Reshaping a helical minibinder against RuvC

The binder covers a face of beta sheet, with hydrophobic side chains along one side, a low floor of glycines in the middle and an acidic patch beyond. The target is RuvC from Gammaproteobacteria, the endonuclease that resolves Holliday junctions.

Target sequence: MAIILGIDPGSRITGYGVIRQQGRQLIYLGSGCIRTQADDLPTRLQRIYAGVTEIITQYRPDSFAIEQVFMAKNADSALKLGQARGVAILAAVNNQLPVFEYVARQVKQPFVGTGAAEKKQVQHMLFSY

The binder has 63 residues in three helices and starts as: EIEEIIKSIKDLMKEVGKIGSPSFRKIAREAVKEVIKEAKKNGDPKKLIAKAVIYIAKIAKNQ

A model of the two together, with the target as the first chain:
């Protein structure tokens, strides 16, 4: 029996979902979002960390799931997303949660000038140090 | 047990799809399709469940 927290990061709005696994049964426990409502990125990052920590405290999950990100558009947006993602992961790690990173190849392929369409940039990040 | 996990994910996503607007039901159906596709290739129950909970987060973010 395990409680699983999933996060969809964003610098302004971060989504979360929480389920309980009981054998083969999956039970919806809750979902919502963290709205940072701040103009500067450092404050938004602080609020993401605090919000994720609060969710962990409320639901006491046993594991944390988050999607891997490929840069698709412009570098600035990708960096902000990566920072928000990193802060959410840090909140989980600081609360002793195993982190499962899921590869998001189903995300719309980047059309921004890459030309290369390498698609081989899919990396499996093992949960380990 | 993969078949039972897929059924449970289908049931879960059906319940979640009712929370959002009609357009978000399409997102939930697409999530189920991706879970089934992943299971046919190399069904790891933990990966399938993680995929499902991340889709719930995506639906909530877009409400």
């Amino acid at each position: 029996m395990a409680i699983i927290l999933g996060i969809d990061p964003g610098s302004r709005i971060t989504g979360y979902g929480v389920i309980r696994q009981q054998g083969r049964q999956l039970i919806y426990l809750g979902s919502g979002c963290i709205r940072t409502q701040a103009d500067d990125l450092p404050t938004r990052l602080q609020r993401i960390y605090a919000g994720v920590t609060e969710i962990i405290t409320q639901y006491r999950p046993d594991s944390f799931a988050i999607e891997q990100v490929f840069m698709a558009k412009n570098a600035d947006s990708a960096l902000k997303l990566g920072q928000a993602r990193g802060v959410a992961i840090l909140a989980a790690v600081n609360n002793q949660l195993p982190v499962f990173e899921y590869v998001a190849r189903q995300v719309k392929q980047p059309f921004v000038g890459t030309g290369a369409a390498e698609k081989k940039q899919v990396q499996h990040m093992l949960f380990s140090y | 047990e993969i078949e039972e996990i897929i059924k449970s994910i289908k049931d879960l996503m059906k319940e979640v799809g009712k929370i959002g607007s009609p357009s978000f039901r399409k997102i939930a159906r697409e999530a189920v399709k991706e879970v089934i596709k992943e299971a046919k290739k190399n069904g790891d129950p933990k990966k399938l469940i993680a995929k499902a909970v991340i889709y719930i987060a995506k639906i909530a973010k877009n409400q």

All structures and binding effects here come from computation, not measurement.

The binder's first helix lies against target Arg24, Leu26 and Tyr28. Its third crosses the sheet over target Gly6 and Gly17, pointing lysines toward Asp8 and Glu67. Each candidate is made from the template, the best design so far.

The first candidate combines p.Asn42Gly, p.Lys47Glu and p.Lys51Leu. Loop residue Asn42 has no lasting contact; both lysines, on the third helix, rest on target Tyr102, and Lys51 hydrogen-bonds to it. Carrying these edits, the binder is predicted to be stronger, and it becomes the template. Gly42 stays free, Glu47 meets target Phe100, and Leu51 lies on Tyr102. This aromatic patch may prefer leucine to lysine, though no edit can be credited alone.

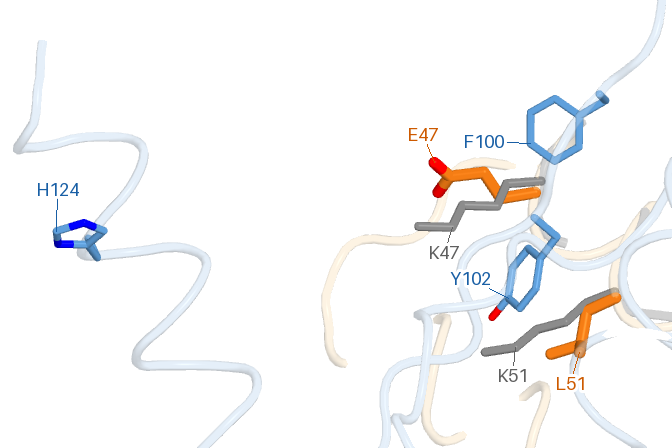
Edits p.Lys47Glu and p.Lys51Leu, with old side chains gray, new ones orange, and target Phe100 and Tyr102 blue. These views use one predicted model apiece and draw its polar contacts as dashes; the text counts only contacts that most of the models share.

Next, p.Lys58Asn replaces the third-helix lysine that forms salt bridges with target Asp8 and Glu67. The modelled complex binds less tightly than the template. Asn58 only hydrogen-bonds to Asp8, while binder Lys41 picks up target Gln106. A short neutral amide probably cannot replace a charge shared between two carboxylates.

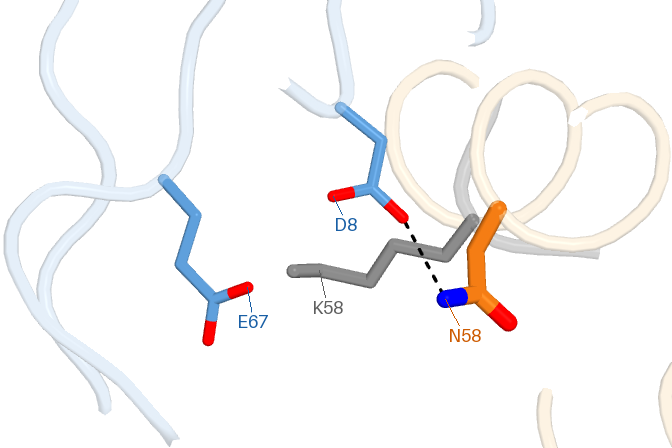
Edit p.Lys58Asn beside target Asp8 and Glu67.

On the second helix, p.Glu38Gln alters a residue that leans on target Tyr102 and hydrogen-bonds to it. With this edit, the complex is expected to form more readily, and the candidate becomes the template. Gln38 keeps the hydrogen bond, settles against target Ala104 and Arg105, and bonds to the Arg105 backbone. The likely advantage is that an amide can donate hydrogen bonds as well as accept them.

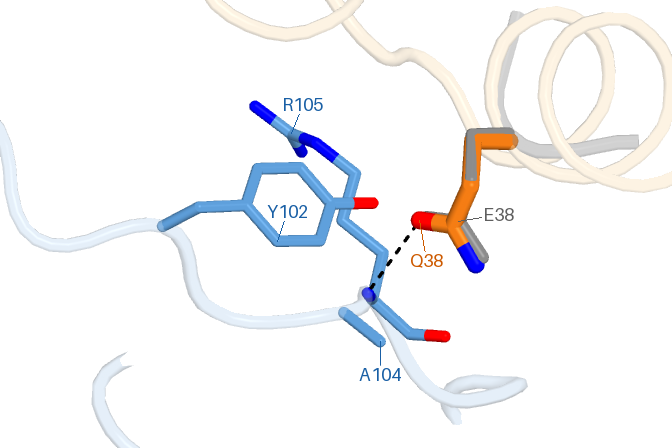
Edit p.Glu38Gln with target Tyr102, Ala104 and Arg105.

Then come p.Glu4Asn, p.Gln38Asn and p.Leu51Phe. First-helix Glu4 pairs with target Arg24, Gln38 holds target Tyr102, Ala104 and Arg105, and Leu51 covers Tyr102. For binding, the set is predicted to be strongly detrimental. Asn4 touches Arg24 without a salt bridge, Asn38 keeps its hydrogen bonds but loses Ala104, and Phe51 stays on Tyr102. Binder Gly42 gains a hydrogen bond, but Lys41 and Gln63 lose theirs. Lost charge and shorter reach may both contribute.

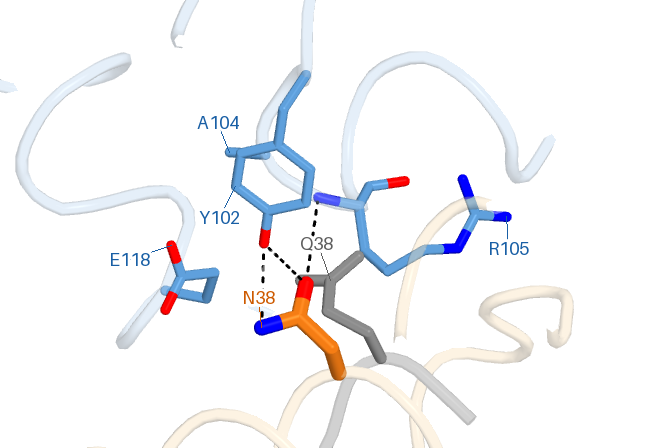
Edit p.Gln38Asn with target Tyr102, Ala104 and Arg105.

Another candidate joins p.Gly42Ile, p.Lys58Met and p.Gln63His. Gly42 grazes target Arg105, Lys58 bridges the acidic pair, and the backbone of terminal Gln63 bonds to target Arg35. Per the model, binding drops far below the template's. Ile42 reaches target Tyr102, Met58 touches Asp8 without pairing charges, and His63 has no settled partner. Binder Gln38 loses its hydrogen bonds, so the bulkier loop may disturb one polar anchor while methionine removes another.

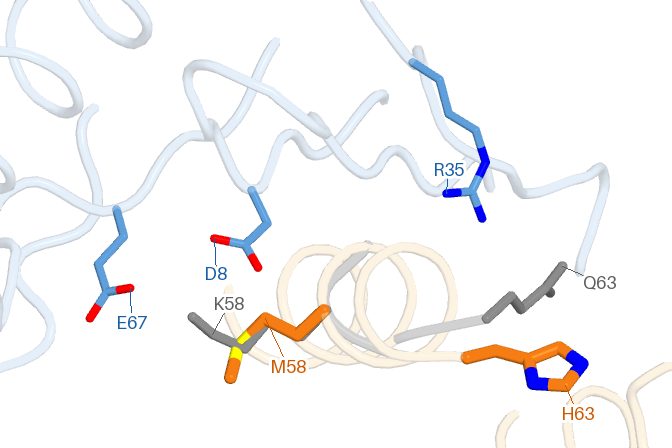
Edits p.Lys58Met and p.Gln63His with target Asp8, Arg35 and Glu67.

The edits p.Glu1Arg, p.Glu47Trp and p.Ile56Ser arrive together. Glu1 brushes target Arg24, Glu47 by now forms a salt bridge with target Arg105, and third-helix Ile56 covers target Gly17 and Tyr28. Carrying them, the binder is predicted to be much weaker. Arg1 remains peripheral, Trp47 spreads over target Phe100, Glu101 and Tyr102, and Ser56 scarcely reaches the sheet. Binder Gln38 also lets go of target Ala104 and Arg105. The new aromatic contact apparently cannot repay these losses.

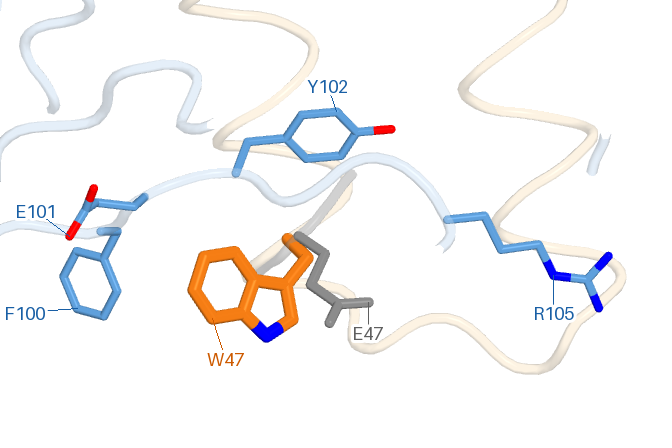
Edit p.Glu47Trp with target Phe100, Glu101, Tyr102 and Arg105.

Now take p.Glu15Ile, p.Glu47Tyr and p.Val53Leu. First-helix Glu15 skims target Tyr28, Glu47 pairs with target Arg105, and third-helix Val53 sits on target Ile4, Gly6, Gly17 and Ile19. The computed complex is far less tight than the template's. Ile15 stays marginal, Tyr47 trades the salt bridge for target Tyr102 and the Val103 backbone, and Leu53 adds target Leu5 and Val18. Binder Gln38 again loses its hydrogen bonds, perhaps because the larger side chains change how the helices sit.

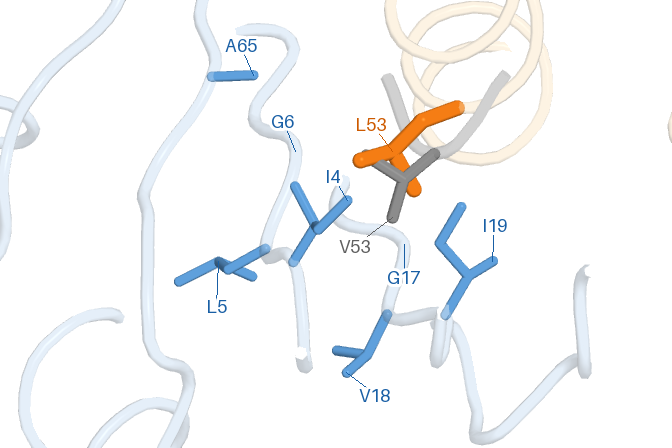
Edit p.Val53Leu over target Ile4, Gly6, Gly17 and Ile19.

The next candidate carries p.Ser8Ala, p.Ala57Gly and p.Lys58Arg. Ser8 bonds to the target's Arg24 backbone and touches Leu26, Ala57 nestles against target Ile7, Asp8 and Tyr16, and Lys58 holds the acidic pair. The predicted effect on binding is detrimental. Arg58 preserves both salt bridges, but Ala8 cannot make the hydrogen bond and Gly57 hardly meets the sheet. The missing hydroxyl and methyl are plausible causes, as is glycine's tendency to loosen a helix.

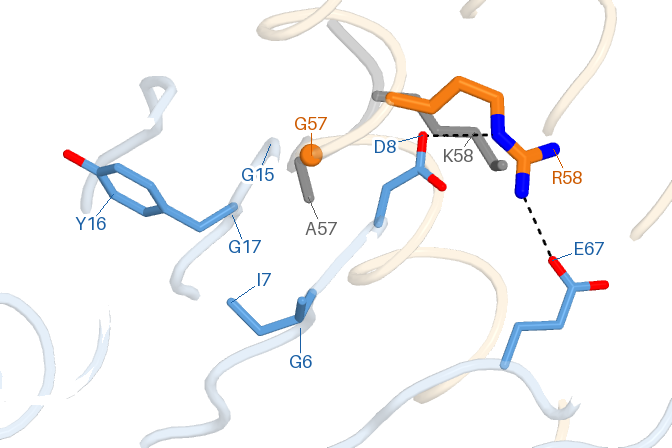
Edits p.Ala57Gly and p.Lys58Arg with target Ile7, Asp8, Tyr16 and Glu67.

With p.Leu12Glu, p.Gly42Asp and p.Val53Ile, the residues replaced are first-helix Leu12, lying on target Ile19, Leu26 and Tyr28, Gly42 near target Arg105, and Val53 on the glycine floor. In the model, binding moves sharply downward. The binder cannot be placed reliably, so there are no new contacts to read. A carboxylate facing a hydrophobic patch is a reasonable suspect on chemical grounds alone.

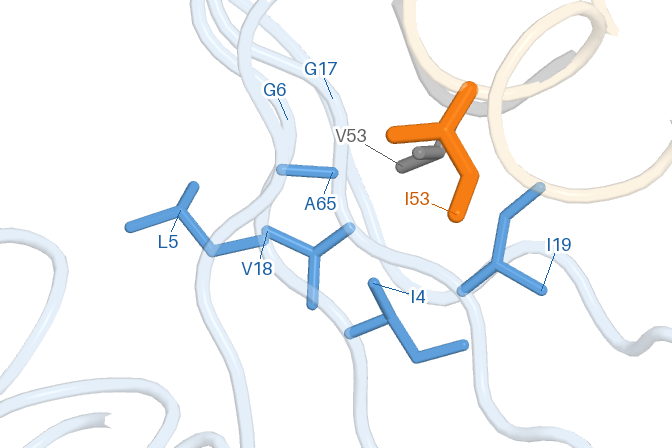
Edit p.Val53Ile with target Ile4, Gly6, Gly17 and Ile19.

Along the third helix come p.Ile54Trp, p.Ile56Thr and p.Lys61Trp. Ile54 touches target Ala65, Ile66, Glu67 and Tyr102, and Ile56 covers target Gly17 and Tyr28. Lys61 pairs with target Asp8, touches Ile13 and bonds to the Pro9 backbone. So edited, the binder is expected to be much weaker than the template. Trp54 hydrogen-bonds to Asp8, Trp61 bonds to the Ile13 backbone, and Thr56 keeps the same neighbors. The whole binder shifts, and Gln38 loses contacts, suggesting that two indoles do not fit the original arrangement.

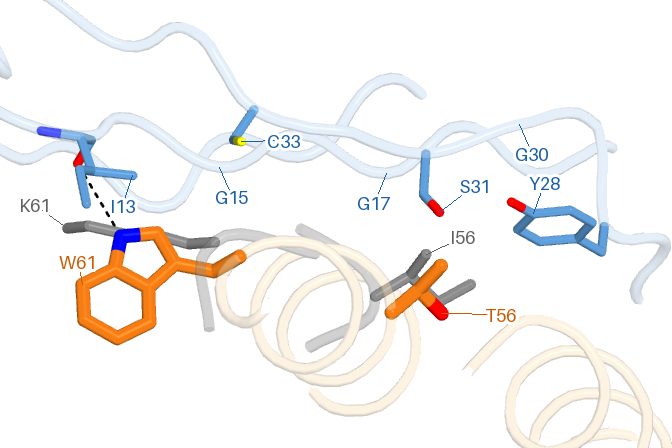
Edits p.Lys61Trp and p.Ile56Thr with target Ile13, Gly15, Gly17 and Tyr28.

At the amino terminus, p.Glu1Phe replaces a residue in glancing contact with target Arg24. The complex is predicted to bind less tightly than the template. Phe1 does lie against Arg24, so the contacts do not explain the loss.

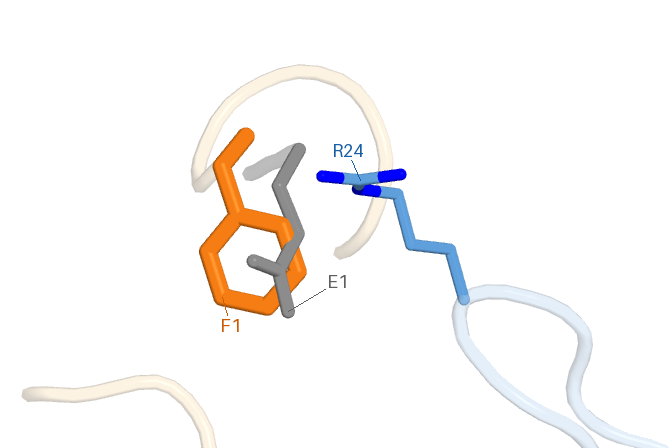
Edit p.Glu1Phe beside target Arg24.

Next are p.Ala31Val, p.Gln38Glu and p.Gly42Asn, the latter two restoring starting residues. Second-helix Ala31 has no regular partner, Gln38 grips target Tyr102, Ala104 and Arg105, and Gly42 lies near Arg105. If the binder takes these edits, the complex is expected to form far less readily. Val31 and Asn42 make no stable contact, Glu38 retains only Tyr102, and binder Lys41 releases Arg105. This fits the earlier preference for glutamine, although the other edits may add to the damage.

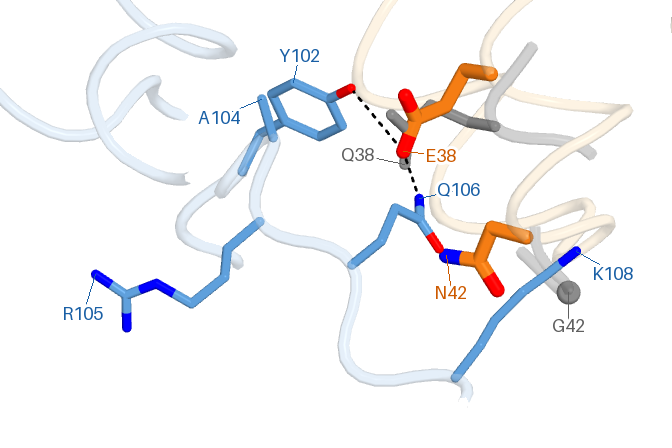
Edits p.Gln38Glu and p.Gly42Asn with target Tyr102, Ala104 and Arg105.

In the first helix, p.Ile9Leu changes a side chain that only just reaches target Leu26. For binding, the edit is computed to be detrimental. Leu9 makes fuller contact with Leu26, which leaves the result unexplained; packing within the binder could be involved.

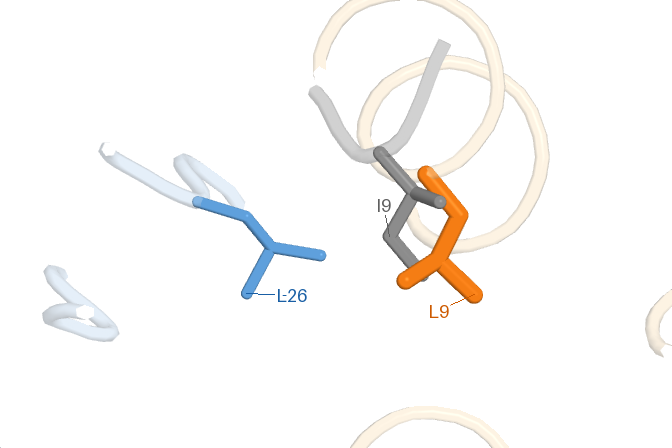
Edit p.Ile9Leu beside target Leu26.

Another candidate brings p.Glu1Ser, p.Ile19Lys and p.Lys41Leu. Glu1 brushes target Arg24, the binder's Ile19 rests on target Tyr28, and second-helix Lys41 lies along target Arg105 and bonds to its backbone. Per the model, binding moves upward, and this becomes the template. Ser1 is free, Lys19 still rests on Tyr28, and Leu41 stays against Arg105 without the hydrogen bond. Leucine may suit the arginine's aliphatic stem, and lysine an exposed rim, but the contacts show no clear gain and the edits cannot be separated.

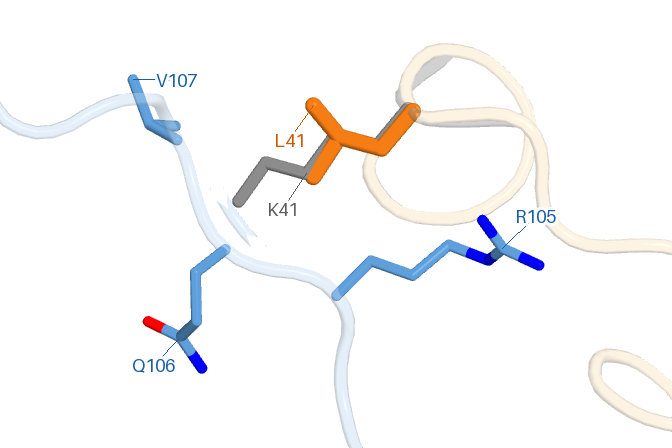
Edit p.Lys41Leu with target Arg105, Gln106 and Val107.

The edits p.Ser8Arg, p.Leu12Gln and p.Ile49Gln all replace residues touching target Leu26. Ser8 also bonds to the target's Arg24 backbone, Leu12 covers target Ile19 and Tyr28, and third-helix Ile49 meets target Gln21. Carrying these, the binder is predicted to be far weaker. Gln49 keeps its neighbors, but Arg8 and Gln12 only skim the surface, and binder Lys19 leaves Tyr28. Despite some new contacts elsewhere, polar side chains seem a poor match for this greasy patch.

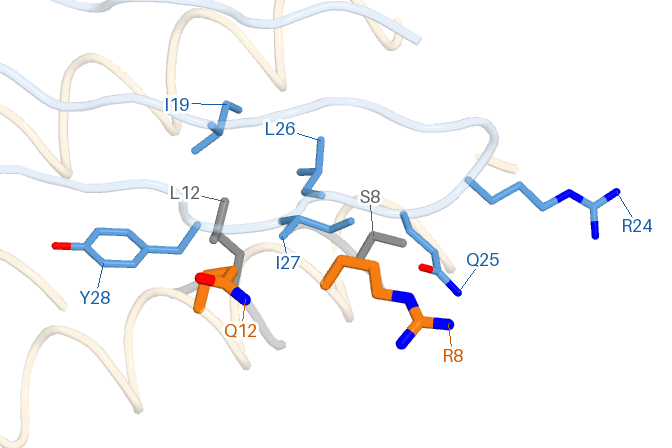
Edits p.Leu12Gln and p.Ser8Arg with target Ile19, Arg24, Leu26 and Tyr28.

On the third helix, p.Ala50Leu enlarges a residue that sits against target Phe100. The modelled complex binds about as tightly as the template, which is retained. Leu50 adds target Ala65 while binder Val53 loses target Gly17, so gain and loss may cancel.

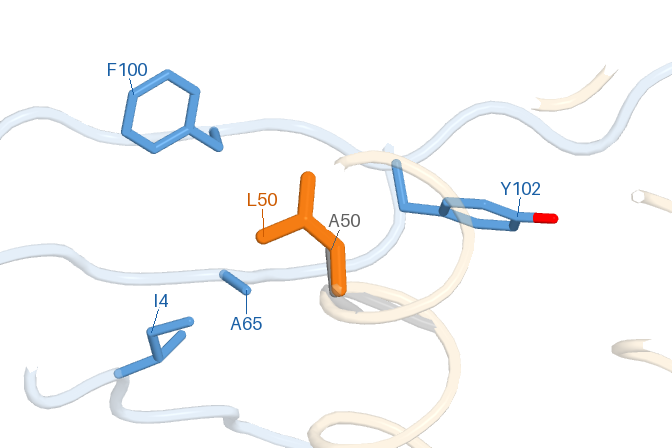
Edit p.Ala50Leu with target Ile4, Ala65, Phe100 and Tyr102.

The best design carries p.Glu1Ser, p.Ile19Lys, p.Glu38Gln, p.Lys41Leu, p.Asn42Gly, p.Lys47Glu and p.Lys51Leu. It is predicted to bind far better than the starting design, with a confidently modelled interface.

Final sequence: SIEEIIKSIKDLMKEVGKKGSPSFRKIAREAVKEVIKQAKLGGDPKELIALAVIYIAKIAKNQ

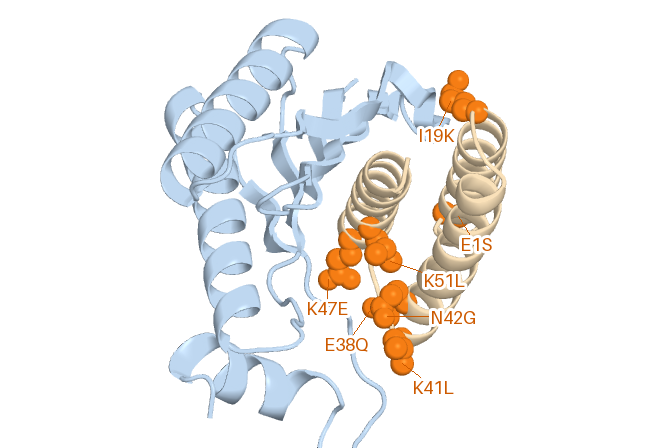
The final complex, with the target pale blue, the binder pale orange, and side chains that differ from the start as orange spheres.

The predictions favor a third helix that lies close to the sheet, with compact hydrophobic side chains at binder Val53, Ile54, Ile56 and Ala57, and positive charges at Lys58 and Lys61 facing the target's acidic patch. Position 50 accepts alanine or leucine. On the first helix they favor hydrophobic Leu12 against target Ile19, Leu26 and Tyr28, with acidic Glu4 and small, polar Ser8 holding target Arg24. Around target Tyr102 and Arg105, they favor binder Gln38, leucines at 41 and 51, glutamate at 47 and glycine at 42.

Among these preferences, Gln38 and Lys58 have the cleanest support, from single edits; most others are inferred from grouped edits and contacts. The predictions argue against bulkier side chains at binder positions 53, 54 and 61, aromatics at 47, polar residues at 12 or 56, and loss of the charge at 58. They also discourage extra contact bought at the expense of the Gln38 hydrogen bonds.